The target is the cupin domain from Enterobacterales, and its sequence, numbered from the first residue shown, is: MLSSAPADSRRDIYTVVAQPGRDRISEPHMHGVSEHIIIMSGRALVGPLDNPVELQVGDYIHYPGDEPHIMRALEPNTMAVMVIDKQN
The starting binder is a nanobody, numbered straight along its chain in the same way: QVQLVESGGGLVQTGDSLRLSCAASGRTFSIIVMGWFRQAPGKERELVAAIMWASGWAYYADFAKGRFTISRDNAKNMLYLRMSSLKPEDTAVYYCAASLLSYIDTSGEDWNYWGQGTQVTVSS

In silico complex, binder last:
């Protein structure tokens, strides 16, 4: 985790390192949360569990966090920055 | 700090059902995810199903969908796996596992606690 917001803030920023064969499955968030993913190195499938998209270095995706979602590395040592933004 | 003990394995016939149980004890308040993994001889360990401990949201591997059901009883610190329509391919050692992470790692490498495993053997 690169940064954690205070209790009255709505943004958390993480680095994620992912490897092939180690999918990261997340349950739906309940509070109007959105996720932003930027690929820093490698390639990954990212997004809603039933319809993820392939991203390469420099690609960005934004999706509402109210569906289950996946990150699957397609290359070793895939790195991403993840921003979790809570509206309201 | 957390101990996991599986039970309910055994020898069954193709088409049978079986229910596995896992009792969690110790510092269980920290558990975020629980799940079942299996390992057949000569194969890599694979996720069967996982459940988010607080919400009850469950994820299943493709081979388990429609045949297996994961459930939990938070009050008793018990995790269950009901397996139906068992096939010889389901023969494996089944492991209960617990994770402190807020996501499900399908590889098992980031799971914090593991049971000793219970053997399930499905004969034709």
């Amino acid at each position: 985790m690169l940064s954690s917001a205070p209790a009255d803030s709505r943004r958390d920023i993480y680095t994620v390192v992912a490897q092939p064969g180690r999918d990261r499955i997340s349950e739906p968030h309940m509070h109007g949360v959105s996720e932003h993913i930027i690929i820093m190195s490698g390639r990954a499938l990212v997004g809603p569990l039933d319809n993820p998209v392939e991203l390469q270095v420099g690609d960005y995706i934004h999706y509402p966090g109210d569906e289950p979602h996946i990150m699957r590395a397609l290359e070793p040592n895939t790195m991403a920055v993840m921003v979790i933004d809570k509206q309201n | 700090q957390v101990q996991l003990v599986e039970s309910g394995g055994g020898l069954v016939q193709t088409g049978d059902s079986l229910r596995l149980s896992c009792a969690a004890s110790g510092r269980t308040f920290s558990i975020i995810v629980m799940g079942w993994f299996r390992q057949a001889p000569g194969k890599e360990r694979e996720l069967v199903a996982a459940i988010m401990w607080a919400s009850g949201w469950a994820y299943y591997a493709d081979f388990a969908k429609g045949r297996f059901t994961i459930s939990r009883d938070n009050a008793k610190n018990m995790l269950y796996l009901r397996m139906s329509s068992l096939k010889p391919e389901d023969t494996a050692v089944y492991y209960c596992a617990a994770s402190l992470l807020s996501y499900i790692d399908t590889s098992g490498e980031d799971w914090n606690y593991w049971g000793q495993g219970t053997q399930v053997t499905v004969s034709s």
Everything that follows, the structures as well as the verdicts on binding, was computed from models of the two proteins together; none of it was measured.

The starting nanobody served as the first reference. The first mutant carried asparagine in place of Tyr103 and histidine in place of Asp105, both in CDR3, and its predicted outcome was a gain of affinity. Tyr103 had packed against target Arg24; Asn103 hydrogen-bonded to target Arg24 and Ser26 instead. Asp105 had made only slight contact with target Arg22 and Asp23, while His105 packed against Arg24. Some packing by the binder's Ile104 and Glu109 was lost. Removing an acid from beside target Asp23 may have eased a repulsion between like charges. This mutant became the reference.

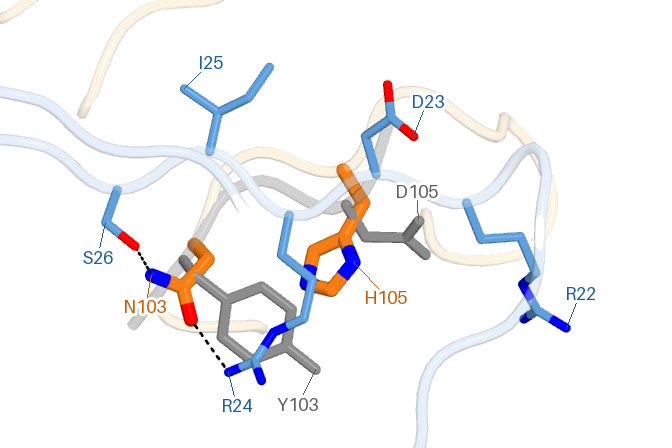
Asparagine in place of Tyr103 and histidine in place of Asp105, near target Arg22, Asp23, Arg24, Ile25 and Ser26; old side chains are gray, new ones orange and target residues blue. The close-ups each come from a single predicted structure, whose polar contacts are dashed; the text follows the consensus of the predictions, so the two can differ.

The second mutant had leucine in place of Trp57, in CDR2, and phenylalanine in place of Asn103, in CDR3. Its grip on the target was predicted to loosen greatly. In the reference, Trp57 lay against target Ile25, Glu27, Pro28 and Pro68, and Asn103 hydrogen-bonded to Arg24 and Ser26. The model could not place the mutant with confidence, so its new contacts are unknown. Leucine is smaller than tryptophan and not aromatic, so it probably covered less of that surface, but Phe103 may share the blame. The reference stayed.

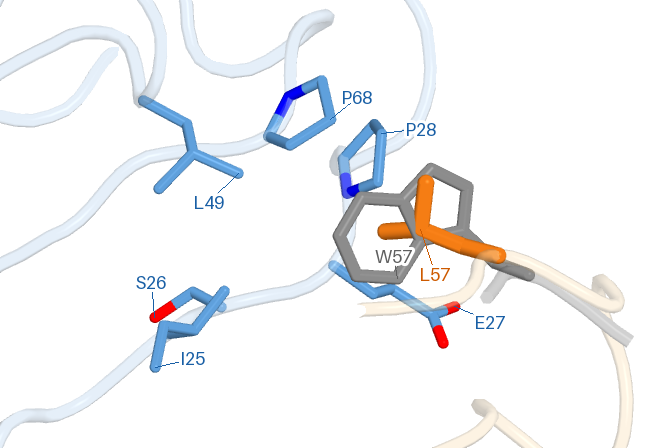
Leucine in place of Trp57, with target Ile25, Ser26, Glu27, Pro28, Leu49 and Pro68.

Next came threonine in place of Tyr59, in CDR2, together with arginine in place of Thr106, in CDR3. The model said this pair severely weakened the interface with the target. Tyr59 had packed on target Ile25 and Leu49. Thr106 had packed on target Asp23, with its backbone hydrogen-bonded to that residue's backbone and its side chain hydrogen-bonded there too. No reliable placement came back for the mutant. Threonine offers far less surface than tyrosine to two greasy residues, which may be part of the reason; the arginine's share can't be separated. The reference was unchanged.

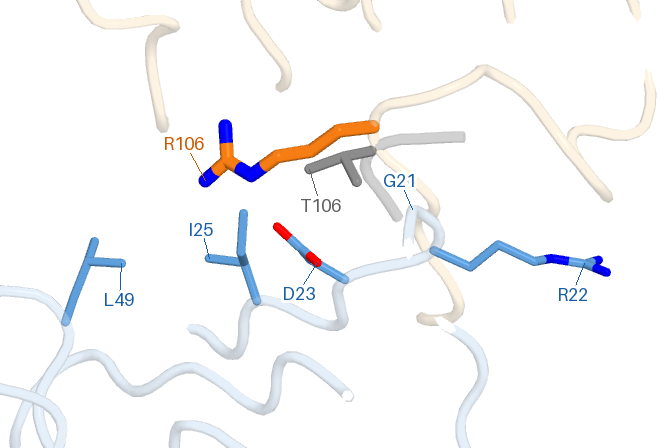
Arginine in place of Thr106, laid onto the earlier design's pose, with target Gly21, Arg22, Asp23, Ile25 and Leu49.

The fourth mutant combined arginine in place of Ser55, in CDR2, with methionine in place of Glu109 and asparagine in place of Asp110, both in CDR3. The predicted effect on binding was strongly detrimental. Ser55 had hydrogen-bonded to target Glu27, and Glu109 and Asp110 had both formed salt bridges with target Arg22. The model was unsure where the mutant sat. Two of its substitutions removed negative charge facing an arginine, a likely cost, though the trial didn't test them apart from Arg55. The reference stood.

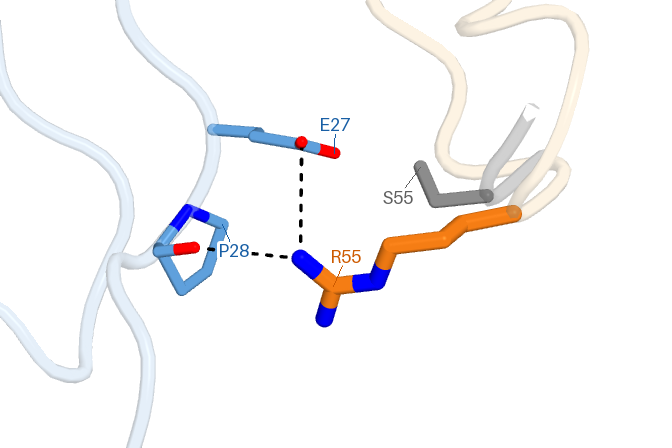
Arginine in place of Ser55, with target Glu27 and Pro28.

For serine in place of His105 and glycine in place of Ser107, neighbors in CDR3, the predicted outcome was a gain of affinity. Locally, contact shrank: His105 had packed on target Arg24 and Ser107 on Arg22, whereas Ser105 and Gly107 only skimmed the surface there. Elsewhere it grew, with Trp57 reaching target Ser26 and Asn103 packing on Arg24 and Ile25. Perhaps the smaller side chains let their neighbors settle closer, but the contacts don't prove it. This mutant became the new reference.

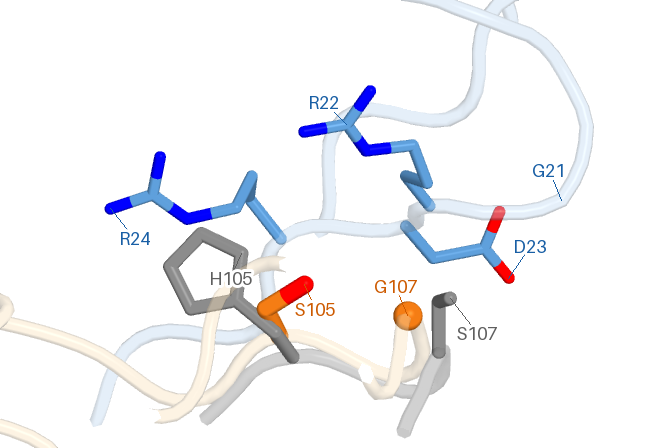
Serine in place of His105 and glycine in place of Ser107, with target Gly21, Arg22, Asp23 and Arg24.

The sixth mutant placed glutamate in place of Tyr59, in CDR2, and tyrosine in place of Leu101, in CDR3. Its grip on the target was predicted to loosen greatly. Tyr59 had covered target Ile25 and Leu49, while Leu101 had only a glancing contact with Arg24. The mutant's own contacts could not be modeled with confidence. A charged glutamate is a poor partner for isoleucine and leucine, so that substitution is the likelier culprit, without being proven so. The reference remained.

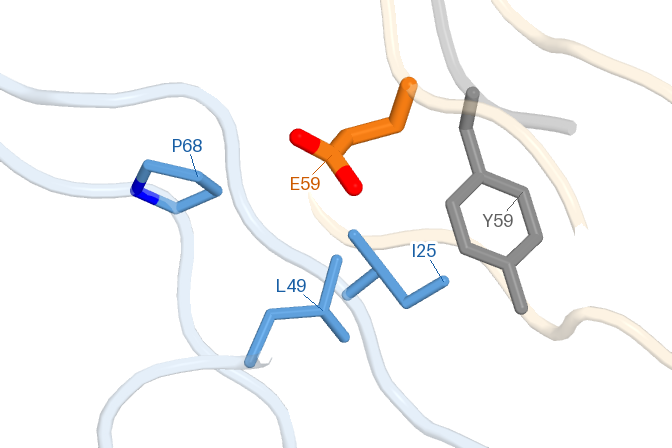
Glutamate in place of Tyr59, with target Ile25, Leu49 and Pro68.

Then came methionine in place of Ile104 and serine in place of Thr106, both in CDR3. The model said they severely weakened the interface with the target. Ile104 had a backbone-to-backbone hydrogen bond with target Ile25. Thr106 had one with Asp23, and it also packed on Asp23 while its side chain hydrogen-bonded to the backbone of Gly21 and Asp23. These are mild substitutions, and serine even keeps a hydroxyl. With no dependable pose for the mutant, the contacts don't explain so large a drop. The reference was kept.

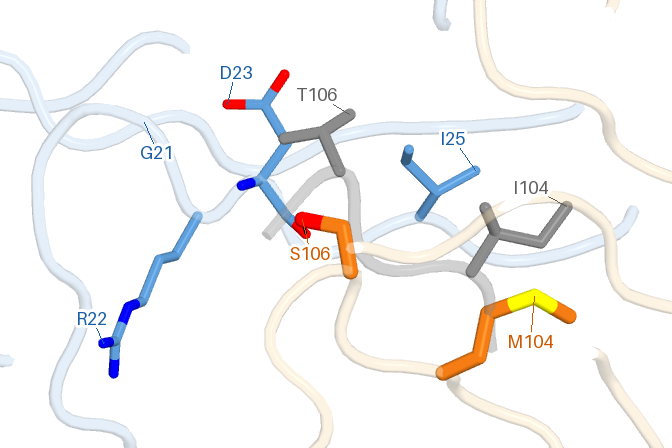
Serine in place of Thr106 and methionine in place of Ile104, with target Gly21, Arg22, Asp23 and Ile25.

The eighth mutant had histidine in place of Thr106 and tyrosine in place of Asp110, again in CDR3. The predicted effect on binding was strongly detrimental, and here the model did show a pose. His106 kept the backbone hydrogen bond to target Asp23 and the packing there, but lost the side-chain hydrogen bonds to the backbone of Gly21 and Asp23. Tyr110 only grazed Arg22, where Asp110 had held a salt bridge. Asn103 also lost its packing on Ile25 and Ser26. Losing the negative charge opposite Arg22 probably hurt. The reference held.

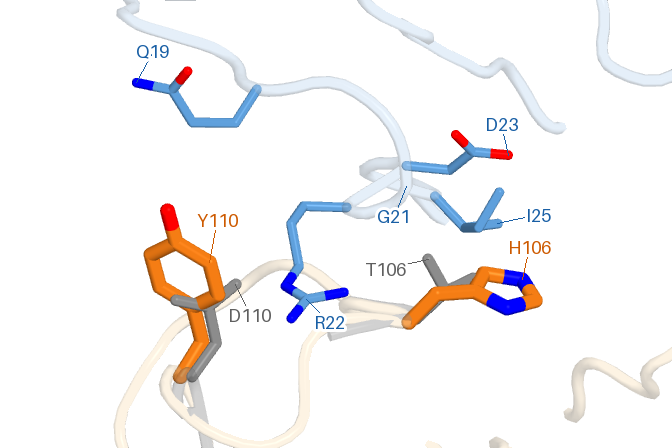
Histidine in place of Thr106 and tyrosine in place of Asp110, with target Gln19, Gly21, Arg22, Asp23 and Ile25.

With tryptophan in place of Leu101, tyrosine in place of Ile104 and glutamine in place of Asp110, all in CDR3, the predicted outcome was a large loss of affinity. Yet there were new contacts. Trp101 packed on target Tyr14, and Tyr104 kept its backbone bond to Ile25 while packing on Ile25 and Glu27 and hydrogen-bonding to Glu27. The binder's Glu44 even formed a salt bridge with Arg22. Against that, Asp110's salt bridge was gone, Ser55 lost its hydrogen bond to Glu27, and Trp57 lost its packing on Ile25 and Ser26. The bulkier side chains may have displaced contacts that mattered more. The reference didn't change.

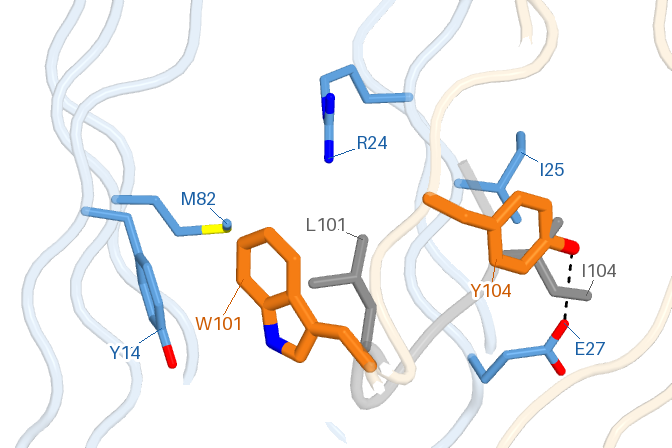
Tyrosine in place of Ile104 and tryptophan in place of Leu101, with the old binder laid onto the new pose, near target Tyr14, Arg24, Ile25, Glu27 and Met82.

The tenth mutant paired tyrosine in place of Trp57, in CDR2, with arginine in place of Thr106, in CDR3. Its grip on the target was predicted to loosen greatly. Trp57 had spread over target Ile25, Ser26, Glu27, Pro28 and Pro68, and Thr106 had its bonds to Gly21 and Asp23. No trustworthy pose emerged for the mutant. Tyrosine is aromatic but smaller than tryptophan, so some coverage was probably lost, and arginine can't be ruled out as a cause. The reference stayed in place.

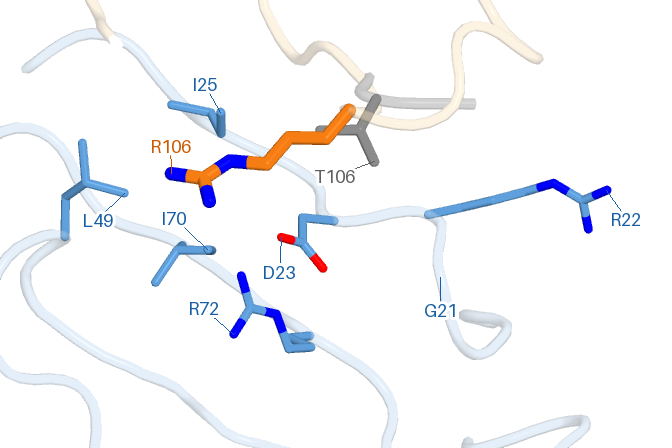
Arginine in place of Thr106, with target Gly21, Arg22, Asp23, Ile25, Leu49, Ile70 and Arg72.

Next, asparagine went in place of Tyr59, in CDR2, and aspartate in place of Gly107, in CDR3. The model said the pair severely weakened the interface with the target. Tyr59 had packed on Ile25 and Leu49; Gly107 had made only light contact with Gly21 and Arg22. How the mutant would sit was left uncertain. Asparagine is small and polar, a weak substitute for an aromatic ring against greasy residues, though Asp107 may have contributed. The reference was retained.

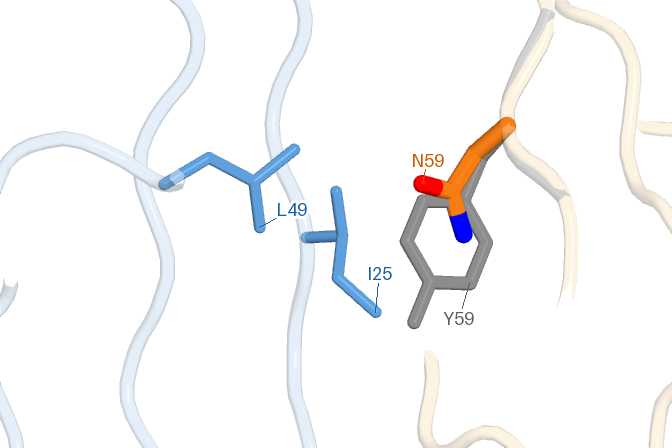
Asparagine in place of Tyr59, laid onto the earlier design's pose, with target Ile25 and Leu49.

The twelfth mutant had lysine in place of Ile32, in CDR1, and, in CDR3, tyrosine in place of Asn103 and tyrosine in place of Trp111. The predicted effect on binding was favorable. Positions 32 and 111 had no steady contact with the target before or after. Asn103 had hydrogen-bonded to target Arg24 and Ser26 and packed on both and on Ile25; Tyr103, the residue the starting design had there, packed on Arg24 alone. So the contacts don't explain the gain, and no single substitution can claim it. This mutant became the reference.

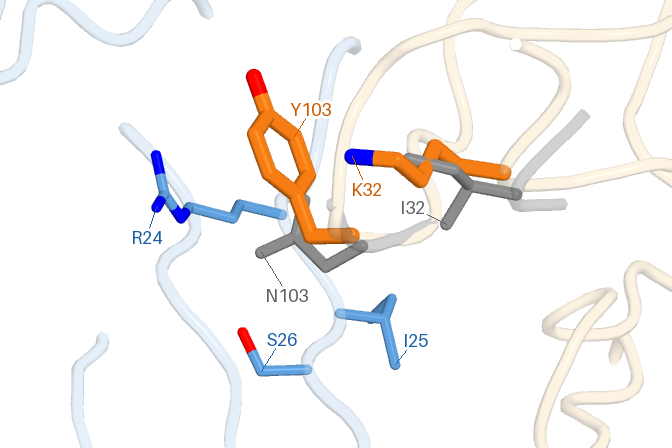
Tyrosine in place of Asn103 and lysine in place of Ile32, with target Arg24, Ile25 and Ser26.

For phenylalanine in place of Trp57, in CDR2, with lysine in place of Thr106 and glutamine in place of Gly107, in CDR3, the predicted outcome was a large loss of affinity. The reference had Trp57 across Ile25, Ser26, Glu27, Pro28 and Pro68, Thr106 bonded to Gly21 and Asp23, and Gly107 lightly touching Gly21 and Arg22. The mutant's contacts could not be resolved. Phenylalanine keeps an aromatic ring but less surface than tryptophan, which may have mattered; the substitutions weren't separated. The reference carried on.

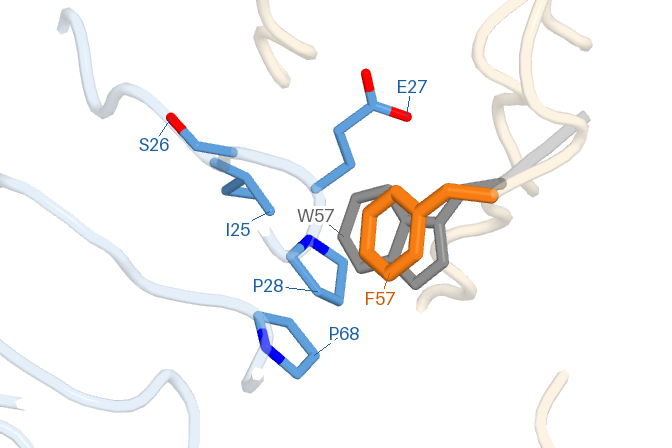
Phenylalanine in place of Trp57, with target Ile25, Ser26, Glu27, Pro28 and Pro68.

The fourteenth mutant put valine in place of Ile104 and isoleucine in place of Ser105, in CDR3. Its grip on the target was predicted to loosen, plainly rather than drastically. Val104 kept the backbone hydrogen bond to target Ile25 and packed on it as well. Ile105 packed on Arg22, where Ser105 had only brushed Arg22 and Asp23. A greasy side chain beside those charged residues may be a poor match, even with more contact. The reference was not replaced.

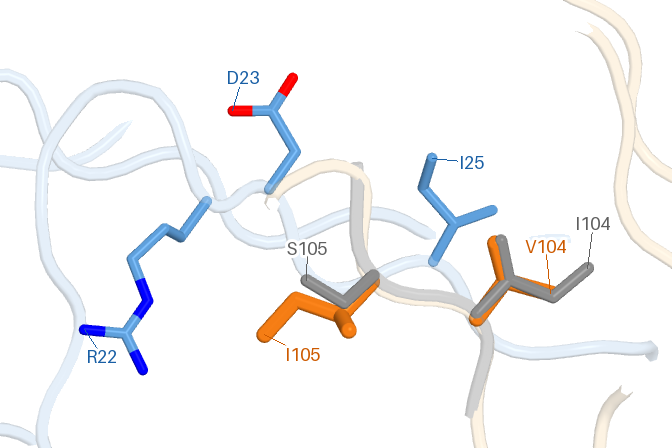
Valine in place of Ile104 and isoleucine in place of Ser105, with target Arg22, Asp23 and Ile25.

Then arginine replaced Tyr59, in CDR2, and aspartate replaced Gly107, in CDR3. The model said this severely weakened the interface with the target. Tyr59's packing on Ile25 and Leu49 was again at stake, along with Gly107's faint contact with Gly21 and Arg22. The mutant could not be docked convincingly. Arginine brings a charge to a greasy patch, a plausible cause, with Asp107 as a possible accomplice. The reference persisted.

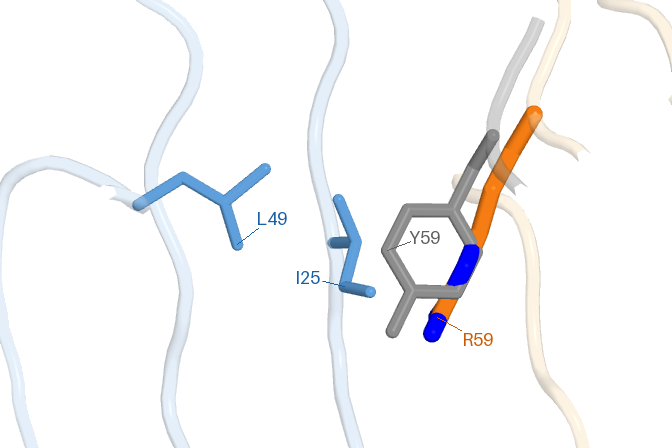
Arginine in place of Tyr59, with target Ile25 and Leu49.

The sixteenth mutant had methionine in place of Ile104 and proline in place of Gly107, in CDR3. The predicted effect on binding was strongly detrimental. Ile104 had bonded backbone to backbone with target Ile25, and Gly107 had barely met Gly21 and Arg22. The mutant's position was too uncertain to read. Proline is far more rigid than glycine and may have disturbed the loop, but methionine could be at fault too. The reference stayed as it was.

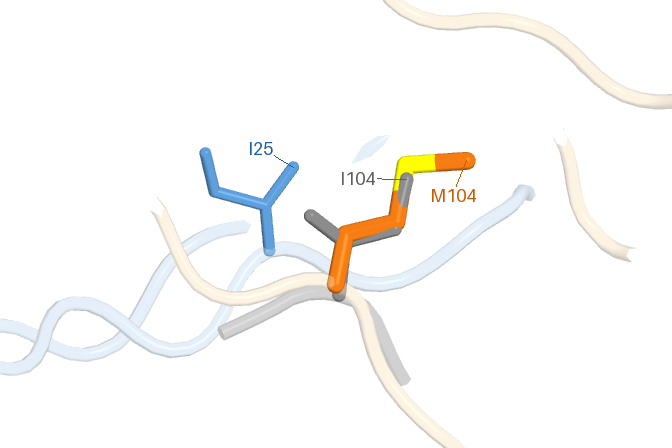
Methionine in place of Ile104, with target Ile25.

With glutamine in place of Tyr59, in CDR2, and isoleucine in place of Thr106 and glutamate in place of Asp110, in CDR3, the predicted outcome was a large loss of affinity. Gln59 still packed on Ile25 but lost Leu49. Ile106 kept its backbone bond to Asp23 and packed on Gly21, Arg22 and Asp23, but lost the side-chain hydrogen bonds. Glu110 packed on Arg22 without the salt bridge, and Tyr103 gained a hydrogen bond to Arg24. Isoleucine has no polar group to replace threonine's hydroxyl, one probable cost among several. The reference survived.

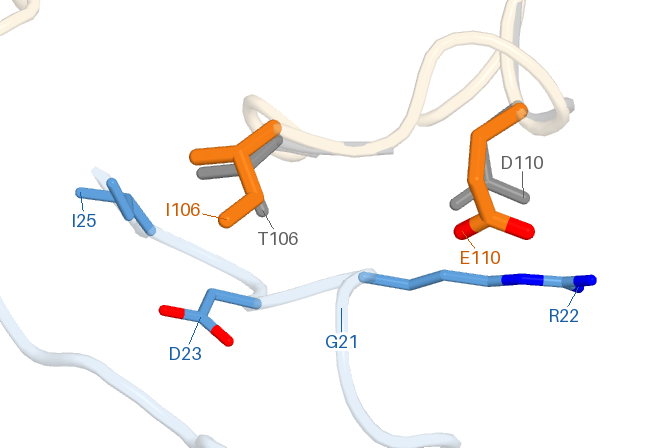
Isoleucine in place of Thr106 and glutamate in place of Asp110, with target Gly21, Arg22, Asp23 and Ile25.

The eighteenth mutant carried phenylalanine in place of Tyr59, in CDR2, with valine in place of Tyr103 and histidine in place of Gly107, in CDR3. Its grip on the target was predicted to loosen greatly. Phe59 still packed on Ile25 and Leu49, and Val103 still packed on Arg24. His107 packed on Arg22, while Glu109 lost its packing there. Valine lacks tyrosine's aromatic ring, which may count against Arg24, but these contacts don't account for so large a drop. The reference stayed.

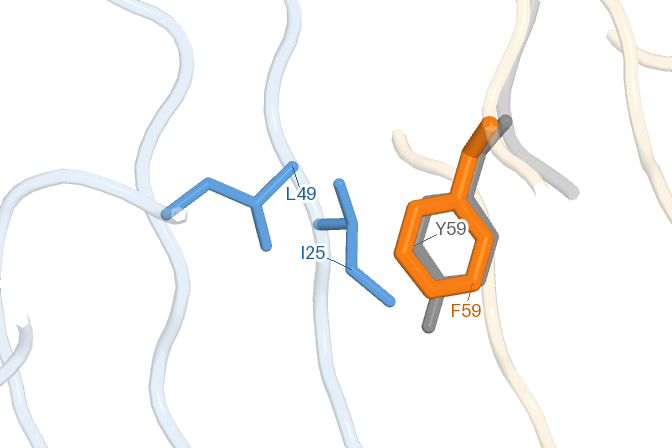
Phenylalanine in place of Tyr59, with target Ile25 and Leu49.

That left the twelfth mutant as the best design overall, predicted to bind far better than the starting one. It differs from the start by Lys32, Ser105, Gly107 and Tyr111, with Tyr103 back in its original place: QVQLVESGGGLVQTGDSLRLSCAASGRTFSIKVMGWFRQAPGKERELVAAIMWASGWAYYADFAKGRFTISRDNAKNMLYLRMSSLKPEDTAVYYCAASLLSYISTGGEDYNYWGQGTQVTVSS

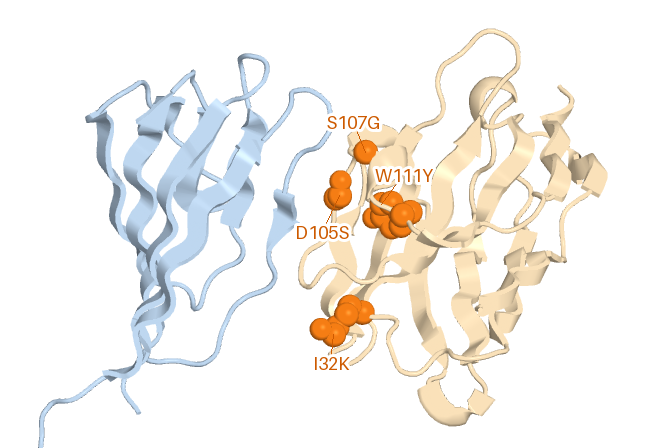
The whole final complex, with the target pale blue, the binder pale orange and the side chains that differ from the start shown as orange spheres.

So what does this target want from a binder? The predictions favor a broad aromatic residue, tryptophan, at position 57, over target Ile25, Ser26, Glu27, Pro28 and Pro68; leucine, tyrosine and phenylalanine all appeared in mutants that lost. They favor tyrosine at 59, against Ile25 and Leu49. Small, polar and charged replacements there all came with losses, and so did phenylalanine, despite keeping the packing.

In CDR3, they favor threonine at 106, whose side chain and backbone both bond to the Gly21 to Asp23 loop, and aspartate at 110, in a salt bridge with Arg22. Even glutamate at 110 came with a loss. Isoleucine at 104 looks worth keeping for now, though its backbone bond survived in some losing mutants. Position 103 accepted asparagine or tyrosine in favored designs, while phenylalanine and valine came with losses. At 105 and 107, small serine and glycine look best; avoid a greasy residue at 105 and bulk, charge or proline at 107. Ser55 and Glu109, facing Glu27 and Arg22, were changed only once, together, so the advice to keep them is tentative.

One caution covers all of this: every mutant carried more than one substitution, so these are patterns in predictions, not proof about any single residue.